Shaping a nanobody against a predicted clostridial nucleotidyltransferase

This site asks a binder to handle two kinds of chemistry at once: aromatic side chains displayed on a helix, and a neighbouring stretch where acidic and basic residues lie close together. The target is a predicted nucleotidyltransferase from Clostridia, and the binder is a nanobody. All structures and effects on binding described here are a computational model's plausible guesses, and none has been measured.

Target sequence: MNSPEEVTRVRRFLLEREEKMRQARELARGQVIARLKHALQVVAPLFPVDRVYLYGSMLSGRWRQDSDLDLAVEGDLSSSELFKLWAELDRLLEQEIDLREMSRLPFREKIQREGILLYERKDPSPY

Starting nanobody: EVQLVESGGGLVKPGGSLRLSCAASGFTLSDYVMAWFRQAPGKEREFVSAIFASDFTYYADSVKGRFTISRDNAKNSLYLQMNSLRAEDTAVYYCARGDPIGYSIRASSFDYWGQGTLVTVSS

Structure prediction before any mutation:
């Protein structure tokens, strides 16, 4: 049977370890988002992209280093342009990319409300 | 009811060619993303090639220029033409079906898999 003092010490150790792990995950998540934003600033202007949102596991507390990036794009992209955008992002990023058109998603209003806006075109004309 | 059956695997010498087939039943193959994955002994399953519902093709860097994915809608079949084969191409090759709505090549994005066909590249 452990003394009250031993139980307190073990509990403190476990809490401190959990906090350190949580901080590391938050830092890693922020670095992934920053790299993703940078990649989009380079690539998205080459296409008729209005906005790009991040959704899915990156928004939940269950994010992992190996998680895919779920992206929803708004814009008047042809099928060819959507594929080329996806392929460029796949080339530039370590994480696997799932890219979908926002207009085809049944939960698009939730993404627009709760998702992370990663890119927004500054110029109101397409190009 | 959804089935994917791979065939065409075998033993081939380095530099040789082989054509894999995947017969699909229970769905229209051209409505989906279709892909080839492979798994070598002791390694994780890896992406080889995909053909999207839009007919765009995509290849892993390790096979680009040597492999060609195609499909025959009339036969509801997927193919992988493998040229200039190397020892490192030795693996079990799997046919897989994926969600047509987006673009993804991660294995978890594929909901049906064949049983695989063995390709051995050896002298």
């Amino acid at each position: 049977m452990n003394s009250p003092e031993e139980v307190t010490r073990v509990r403190r150790f476990l809490l401190e370890r959990e906090e350190k792990m949580r901080q590391a995950r938050e830092l890693a998540r922020g670095q992934v988002i920053a790299r993703l934003k940078h990649a989009l600033q380079v690539v998205a202007p080459l296409f008729p992209v209005d906005r790009v949102y991040l959704y899915g596991s990156m928004l939940s507390g269950r994010w992992r280093q190996d998680s895919d990036l779920d992206l929803a794009v708004e814009g008047d992209l042809s099928s060819s342009e959507l594929f080329k955008l996806w392929a460029e992002l796949d080339r530039l990023l370590e994480q696997e990319i799932d890219l979908r058109e926002m207009s085809r998603l049944p939960f698009r209003e939730k993404i627009q409300r709760e998702g992370i806006l990663l890119y927004e075109r500054k110029d109101p004309s397409p190009y | 009811e959804v089935q994917l059956v791979e065939s065409g695997g075998g033993l081939v010498k380095p530099g040789g060619s082989l054509r894999l087939s995947c017969a699909a039943s229970g769905f229209t193959l051209s409505d989906y993303v279709m892909a080839w994955f492979r798994q070598a002994p002791g390694k994780e399953r890896e992406f080889v090639s995909a053909i999207f519902a839009s007919d765009f093709t995509y290849y892993a860097d390790s096979v680009k220029g040597r492999f060609t994915i195609s499909r025959d809608n009339a036969k509801n079949s997927l193919y992988l033409q493998m040229n200039s084969l190397r020892a490192e191409d030795t693996a079990v090759y799997y046919c897989a079906r994926g969600d047509p709505i987006g673009y993804s090549i991660r294995a978890s994005s594929f909901d049906y898999w064949g049983q695989g066909t063995l390709v051995t590249v050896s002298s």

Residues are numbered sequentially along each chain, without an antibody numbering scheme. At the start, the binder's CDR2 loop lies against the helix bearing target Phe83 and Trp86. Its CDR3 loop touches the same helix and reaches the strand carrying target Asp98, Leu99 and Arg100.

Round 1. G102L adds a side chain at CDR3 Gly102, which only grazes target Leu99 and Arg100. This substitution in the binder is predicted to weaken binding greatly. No reliable pose emerges, perhaps because the loop in this design cannot accommodate leucine. The starting design stays.

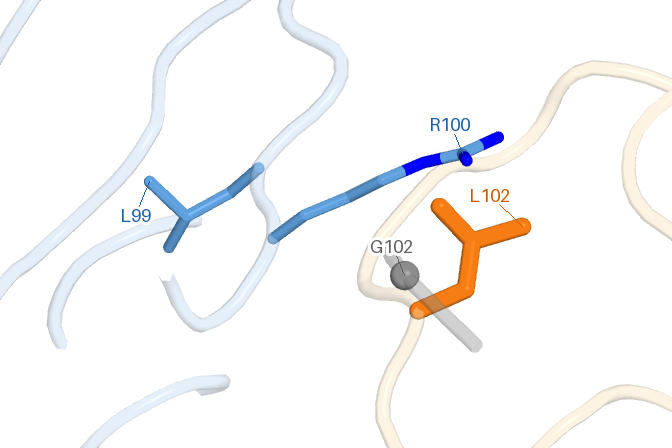
G102L beside target Leu99 and Arg100, with the old residue in gray, the new side chain in orange and the target's residues in blue. Each close-up shows one of several predicted models, with close polar atoms joined by dashes; a bond that most other predictions lack is treated as absent in the text.

Round 2. V33N replaces CDR1 Val33, which has no lasting contact with the target. With this modification, predicted affinity rises, and V33N is carried forward. Asn33 makes no steady contact either, so the effect is probably indirect. The pose shifts: binder Ser54 hydrogen-bonds to target Ser79 and binder Ile101 meets target Arg100, while binder Phe52 and Tyr58 leave target Trp86.

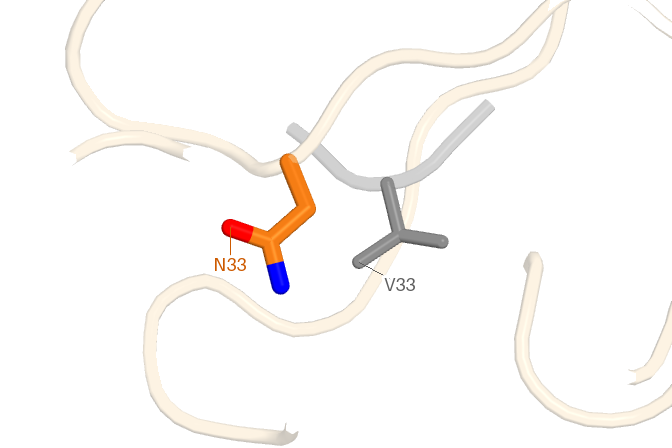
V33N, with no target residue near enough to draw.

Round 3. S104L enlarges CDR3 Ser104, which now rests against target Trp86. From what the model says, it likely diminishes binding sharply. The complex cannot be placed with confidence, and a plausible reason is that this position has little spare room.

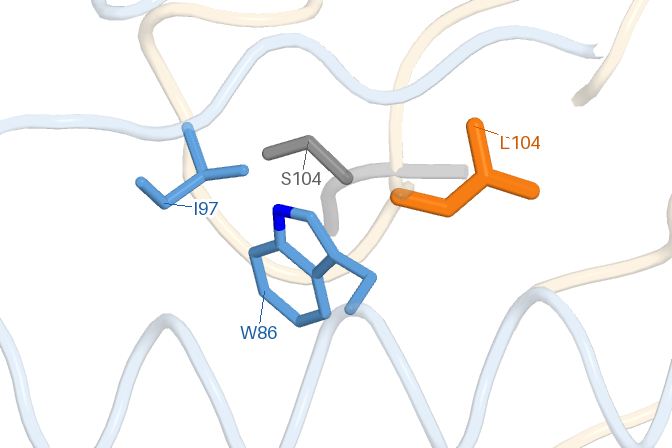
S104L laid onto the earlier design's pose, with target Trp86 and Ile97.

Round 4. F56N+I101D changes CDR2 Phe56, which covers target Ser79, Ser80 and Phe83, and CDR3 Ile101, which lies against target Arg100 and Arg104. The pair strengthens predicted binding and joins the best design so far. Asn56 keeps the Phe83 contact, and Asp101 forms a salt bridge with Arg104. The pose shifts again, returning binder Phe52 and Tyr58 to target Trp86 and restoring Tyr58's hydrogen bond to target Asp90. An acid plausibly suits the arginines, but neither substitution can be credited alone.

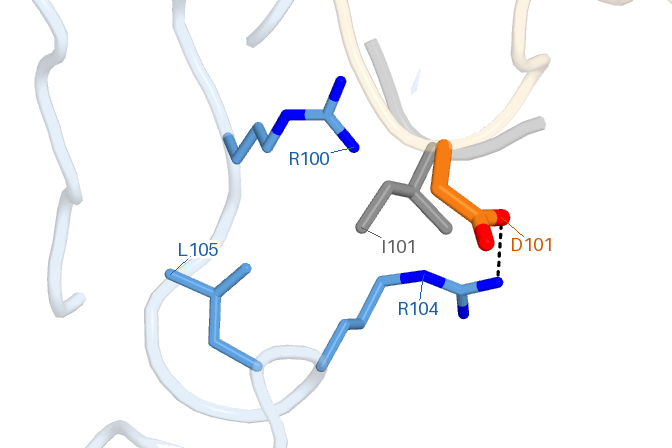
I101D with target Arg100, Arg104 and Leu105.

Round 5. D101Q removes the charge from binder Asp101, the salt-bridge partner of target Arg104. The binder's predicted affinity holds steady, and Asp101 stays. Gln101 only brushes target Arg100 and Arg104, which suggests that the salt bridge is dispensable.

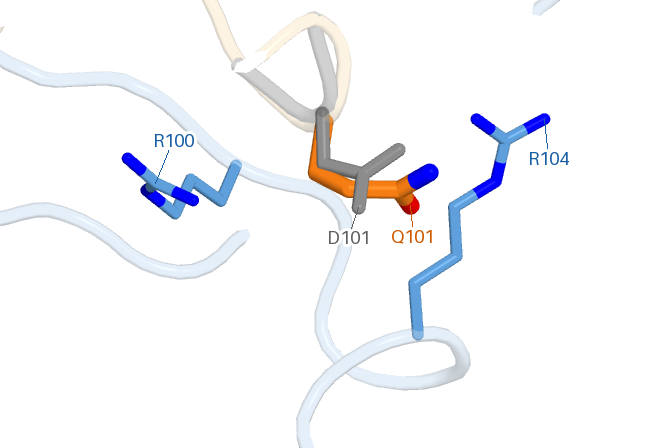
D101Q with target Arg100 and Arg104.

Round 6. T57I alters CDR2 Thr57, which has only a glancing contact with target Phe83. By the model's account, it likely has no effect on binding, and it is not kept. Ile57 is just as marginal, so its extra hydrophobic surface probably goes unused.

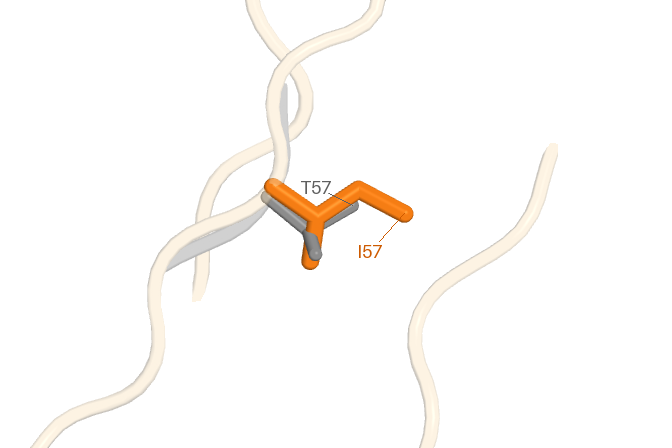
T57I, with no target residue close enough to show.

Round 7. N56M lengthens binder Asn56, which sits against target Phe83. This substitution leaves predicted binding about as it is. Met56 reaches target Ser80 as well, and binder Ser109 gains a hydrogen bond to target Asp98, but the added contacts bring no clear benefit. Asn56 remains.

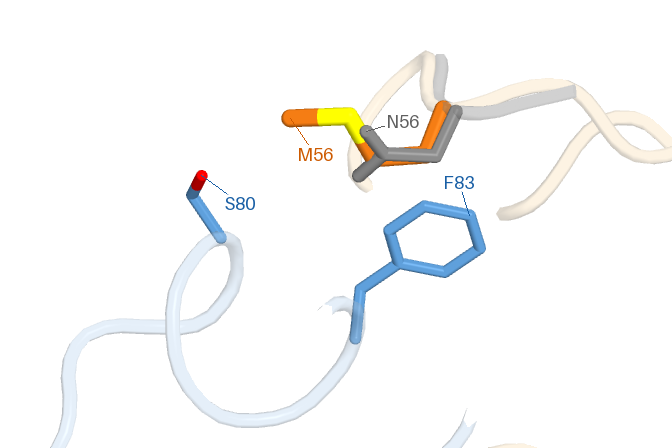
N56M with target Ser80 and Phe83.

Round 8. F52L+D101I replaces binder Phe52, which presses on target Phe83 and Trp86, and binder Asp101, which pairs with target Arg104. Predicted affinity falls steeply, and no dependable pose remains. Since earlier designs dock with Ile101, loss of the aromatic ring is a reasonable suspect, though the two effects are not separated.

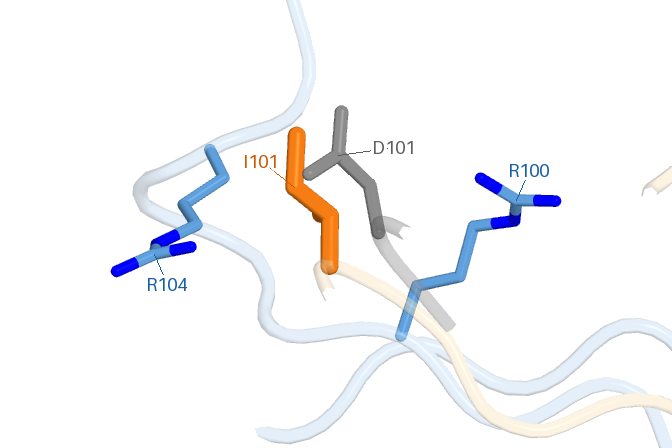
D101I with target Arg100 and Arg104.

Round 9. D101I+I105P again removes the partner of target Arg104, and also replaces CDR3 Ile105, which leans on target Trp86. The model suggests that the pair greatly diminishes binding, and it finds no convincing pose. Proline may distort the loop or cost it the tryptophan contact, but Ile101 could contribute too.

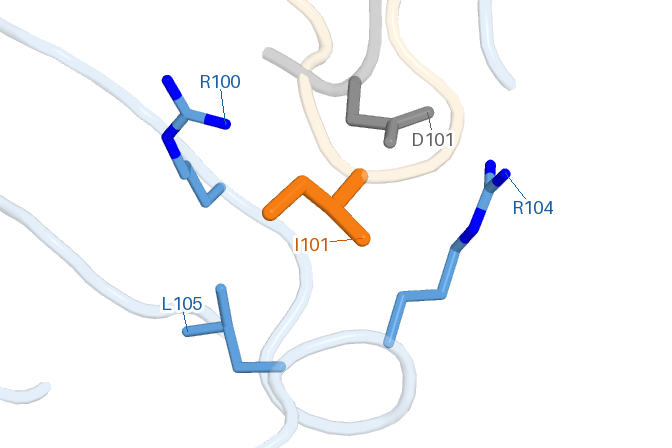
D101I with target Arg100, Arg104 and Leu105.

Round 10. Y58F takes the hydroxyl from CDR2 Tyr58, which contacts target Phe83, Trp86 and Asp90 and hydrogen-bonds to the last. The change leaves computed binding much the same, and Tyr58 stays. Phe58 loses the hydrogen bond but keeps the packing, so the ring appears to matter more than the hydroxyl.

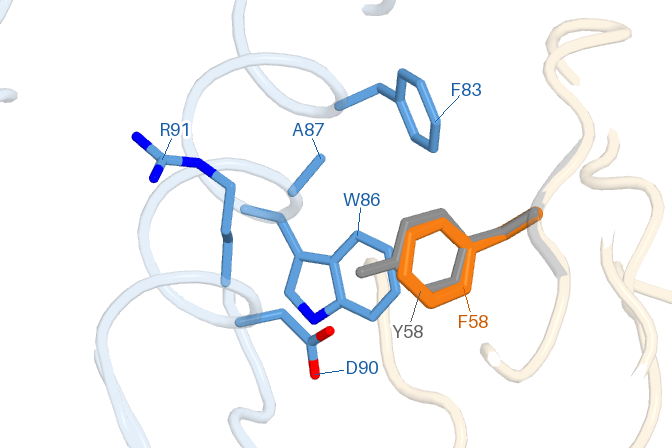
Y58F with target Phe83, Trp86, Ala87, Asp90 and Arg91.

Round 11. N56V puts a branched, nonpolar side chain where binder Asn56 meets target Phe83. Modelled affinity holds steady, and valine is not adopted. Val56 still touches Phe83. Elsewhere, gains and losses may cancel: binder Asp101 takes over the salt bridge to target Arg100 from binder Asp99, and CDR3 gains backbone hydrogen bonds, while binder Phe52 leaves target Trp86.

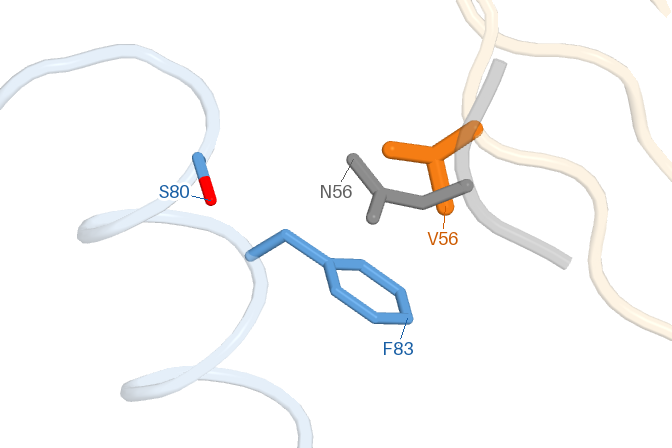
N56V with target Ser80 and Phe83.

Round 12. Y58G+R106Y removes the binder ring that covers target Phe83, Trp86 and Asp90. It also replaces CDR3 Arg106, which salt-bridges to target Asp68, touches Ser67 and Glu96, and hydrogen-bonds to the backbone of Asp66. Together they are predicted to weaken binding severely. No trustworthy pose is found, and losing either the ring or the charge facing these acidic loops could be responsible.

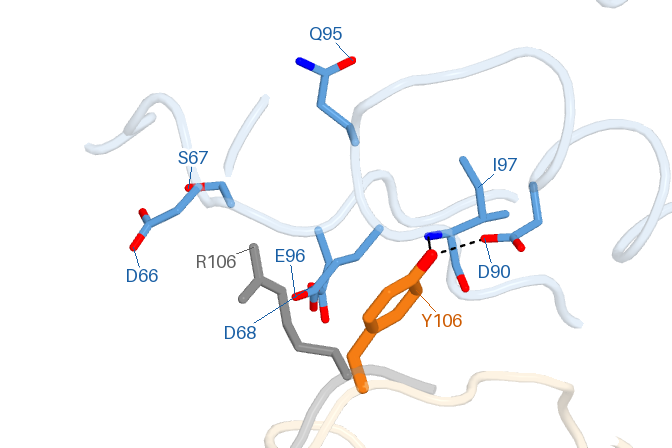
R106Y with target residues including Asp66, Ser67, Asp68 and Glu96.

Round 13. Y58H+S104K changes binder Tyr58, on target Phe83, Trp86 and Asp90, and binder Ser104, now against target Asp98. Expected affinity falls a long way. His58 keeps the aromatic contacts but loses Asp90. Lys104 forms a salt bridge with Asp98 yet also lies near target Arg100. Repulsion, crowding or the smaller ring at position 58 may outweigh the new bridge.

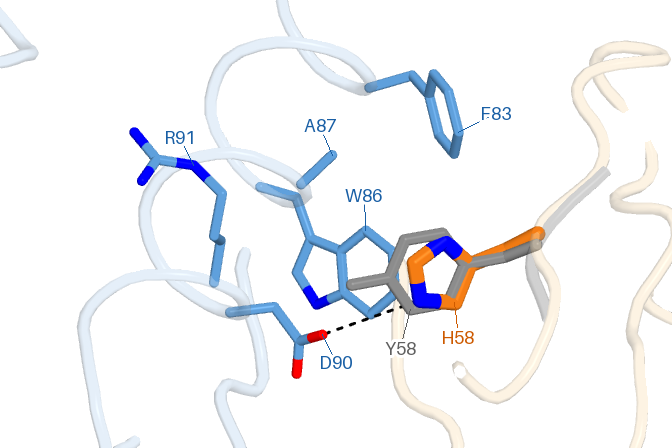
Y58H with target Phe83, Trp86, Ala87, Asp90 and Arg91.

Round 14. S54P replaces CDR2 Ser54, which scarcely reaches target Ser79. From what the model says, it likely diminishes binding. Pro54 touches Ser79 just as lightly, so the contacts do not explain the result. Proline may restrict the loop's shape.

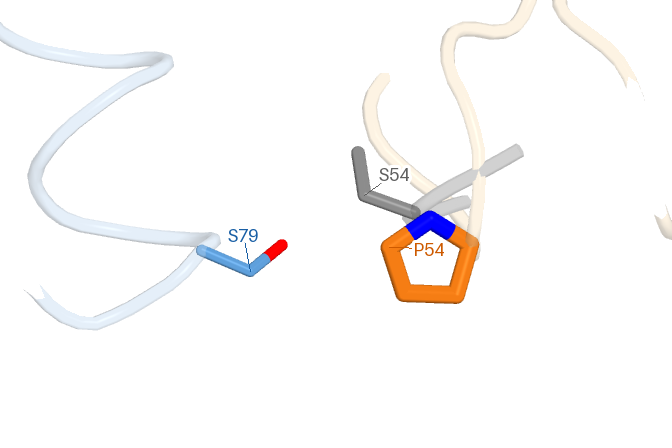
S54P with target Ser79.

Round 15. G102L is now made alongside V33N+F56N+I101D, with binder Gly102 still only skimming target Leu99 and Arg100. Here it strengthens predicted binding and is carried forward. Leu102 lies against target Asp98 and Arg100, plausibly covering their nonpolar portions. Binder Asn56 gains a hydrogen bond to target Ser80, and binder Ser54 and Asp101 settle against target Ser79 and Arg104, respectively. The contrast with round 1 suggests that the intervening substitutions give a pose that can accept leucine.

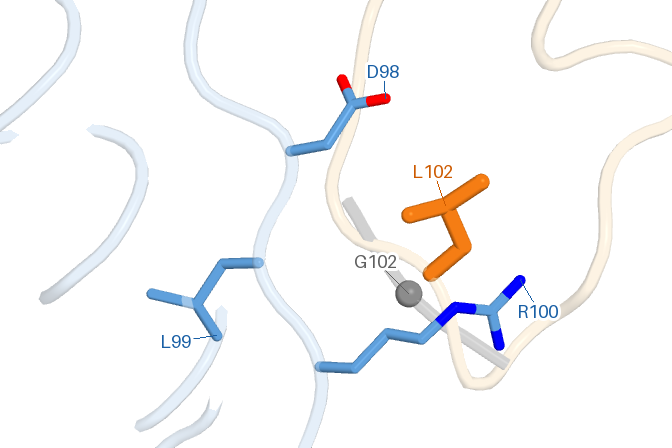
G102L with target Asp98, Leu99 and Arg100.

Round 16. N56V replaces binder Asn56, which now hydrogen-bonds to target Ser80 as well as touching Phe83. Predicted affinity drops sharply. Val56 contacts target Ser79 instead, and binder Phe52 and Tyr58 both lose target Trp86. Valine is tolerated in round 11, so the cost here may reflect the hydrogen bond that Asn56 has since acquired.

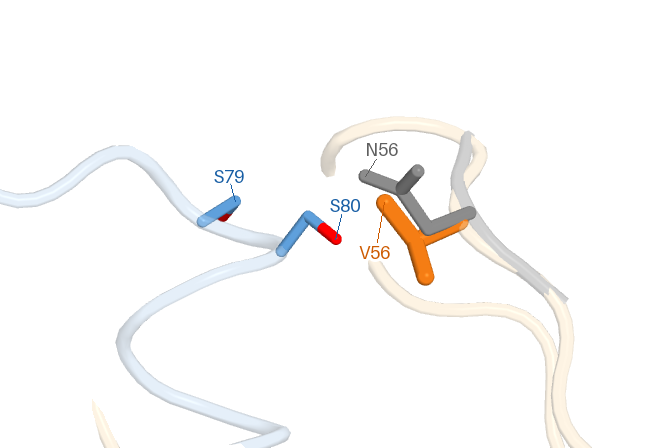
N56V with target Ser79 and Ser80, the old binder laid onto the new pose.

Round 17. N56F+L102R changes binder Asn56, on target Ser80 and Phe83, and binder Leu102, on target Asp98 and Arg100. According to the model, the pair likely diminishes binding greatly. Phe56 spreads over target Ser80, Phe83 and Lys84 without the hydrogen bond. Arg102 pairs with Asp98 but sits close to Arg100, which loses its salt bridge to binder Asp99. Either the missing hydrogen bond or charge repulsion could contribute.

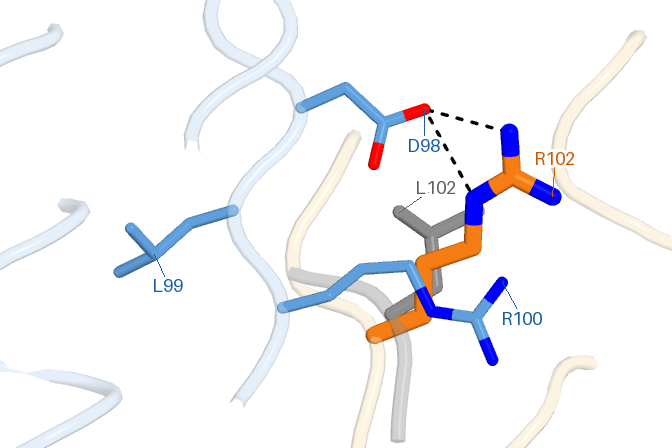
L102R with target Asp98, Leu99 and Arg100.

The best design overall comes from round 15. It carries V33N+F56N+I101D+G102L and is predicted to bind far better than the start, in a confidently modelled pose.

Final nanobody: EVQLVESGGGLVKPGGSLRLSCAASGFTLSDYNMAWFRQAPGKEREFVSAIFASDNTYYADSVKGRFTISRDNAKNSLYLQMNSLRAEDTAVYYCARGDPDLYSIRASSFDYWGQGTLVTVSS

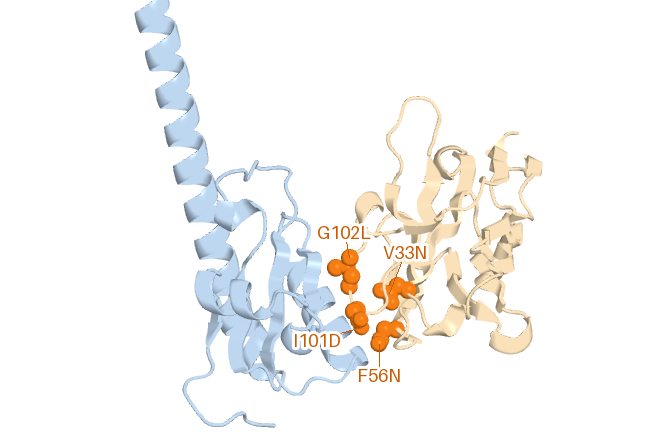
The whole final complex, with the target in pale blue, the binder in pale orange and the side chains that differ from the start as orange spheres.

The predictions favor a binder that covers target Phe83 and Trp86 with aromatic rings at positions 52, 58 and 103, supported by a hydrophobic side chain at 105. The hydroxyl at 58 appears optional. Binder Tyr103, which is never varied, also ties its backbone to target Leu99.

Along the charged surface, they favor a small serine at binder position 104, aspartate at 99 facing target Arg100, aspartate or glutamine at 101, and arginine at 106 beside target Asp68 and Glu96. Several of these preferences rest only on contacts or paired substitutions. Binder Asn33 seems to help indirectly. Leucine at 102 is favored once the other retained substitutions are present, and asparagine is then preferred at 56.

The predictions argue against proline at 54, bulk at 104 and, less certainly, proline at 105. They also suggest caution with positive charge at 102 or 104, where a side chain that reaches target Asp98 comes close to target Arg100 as well.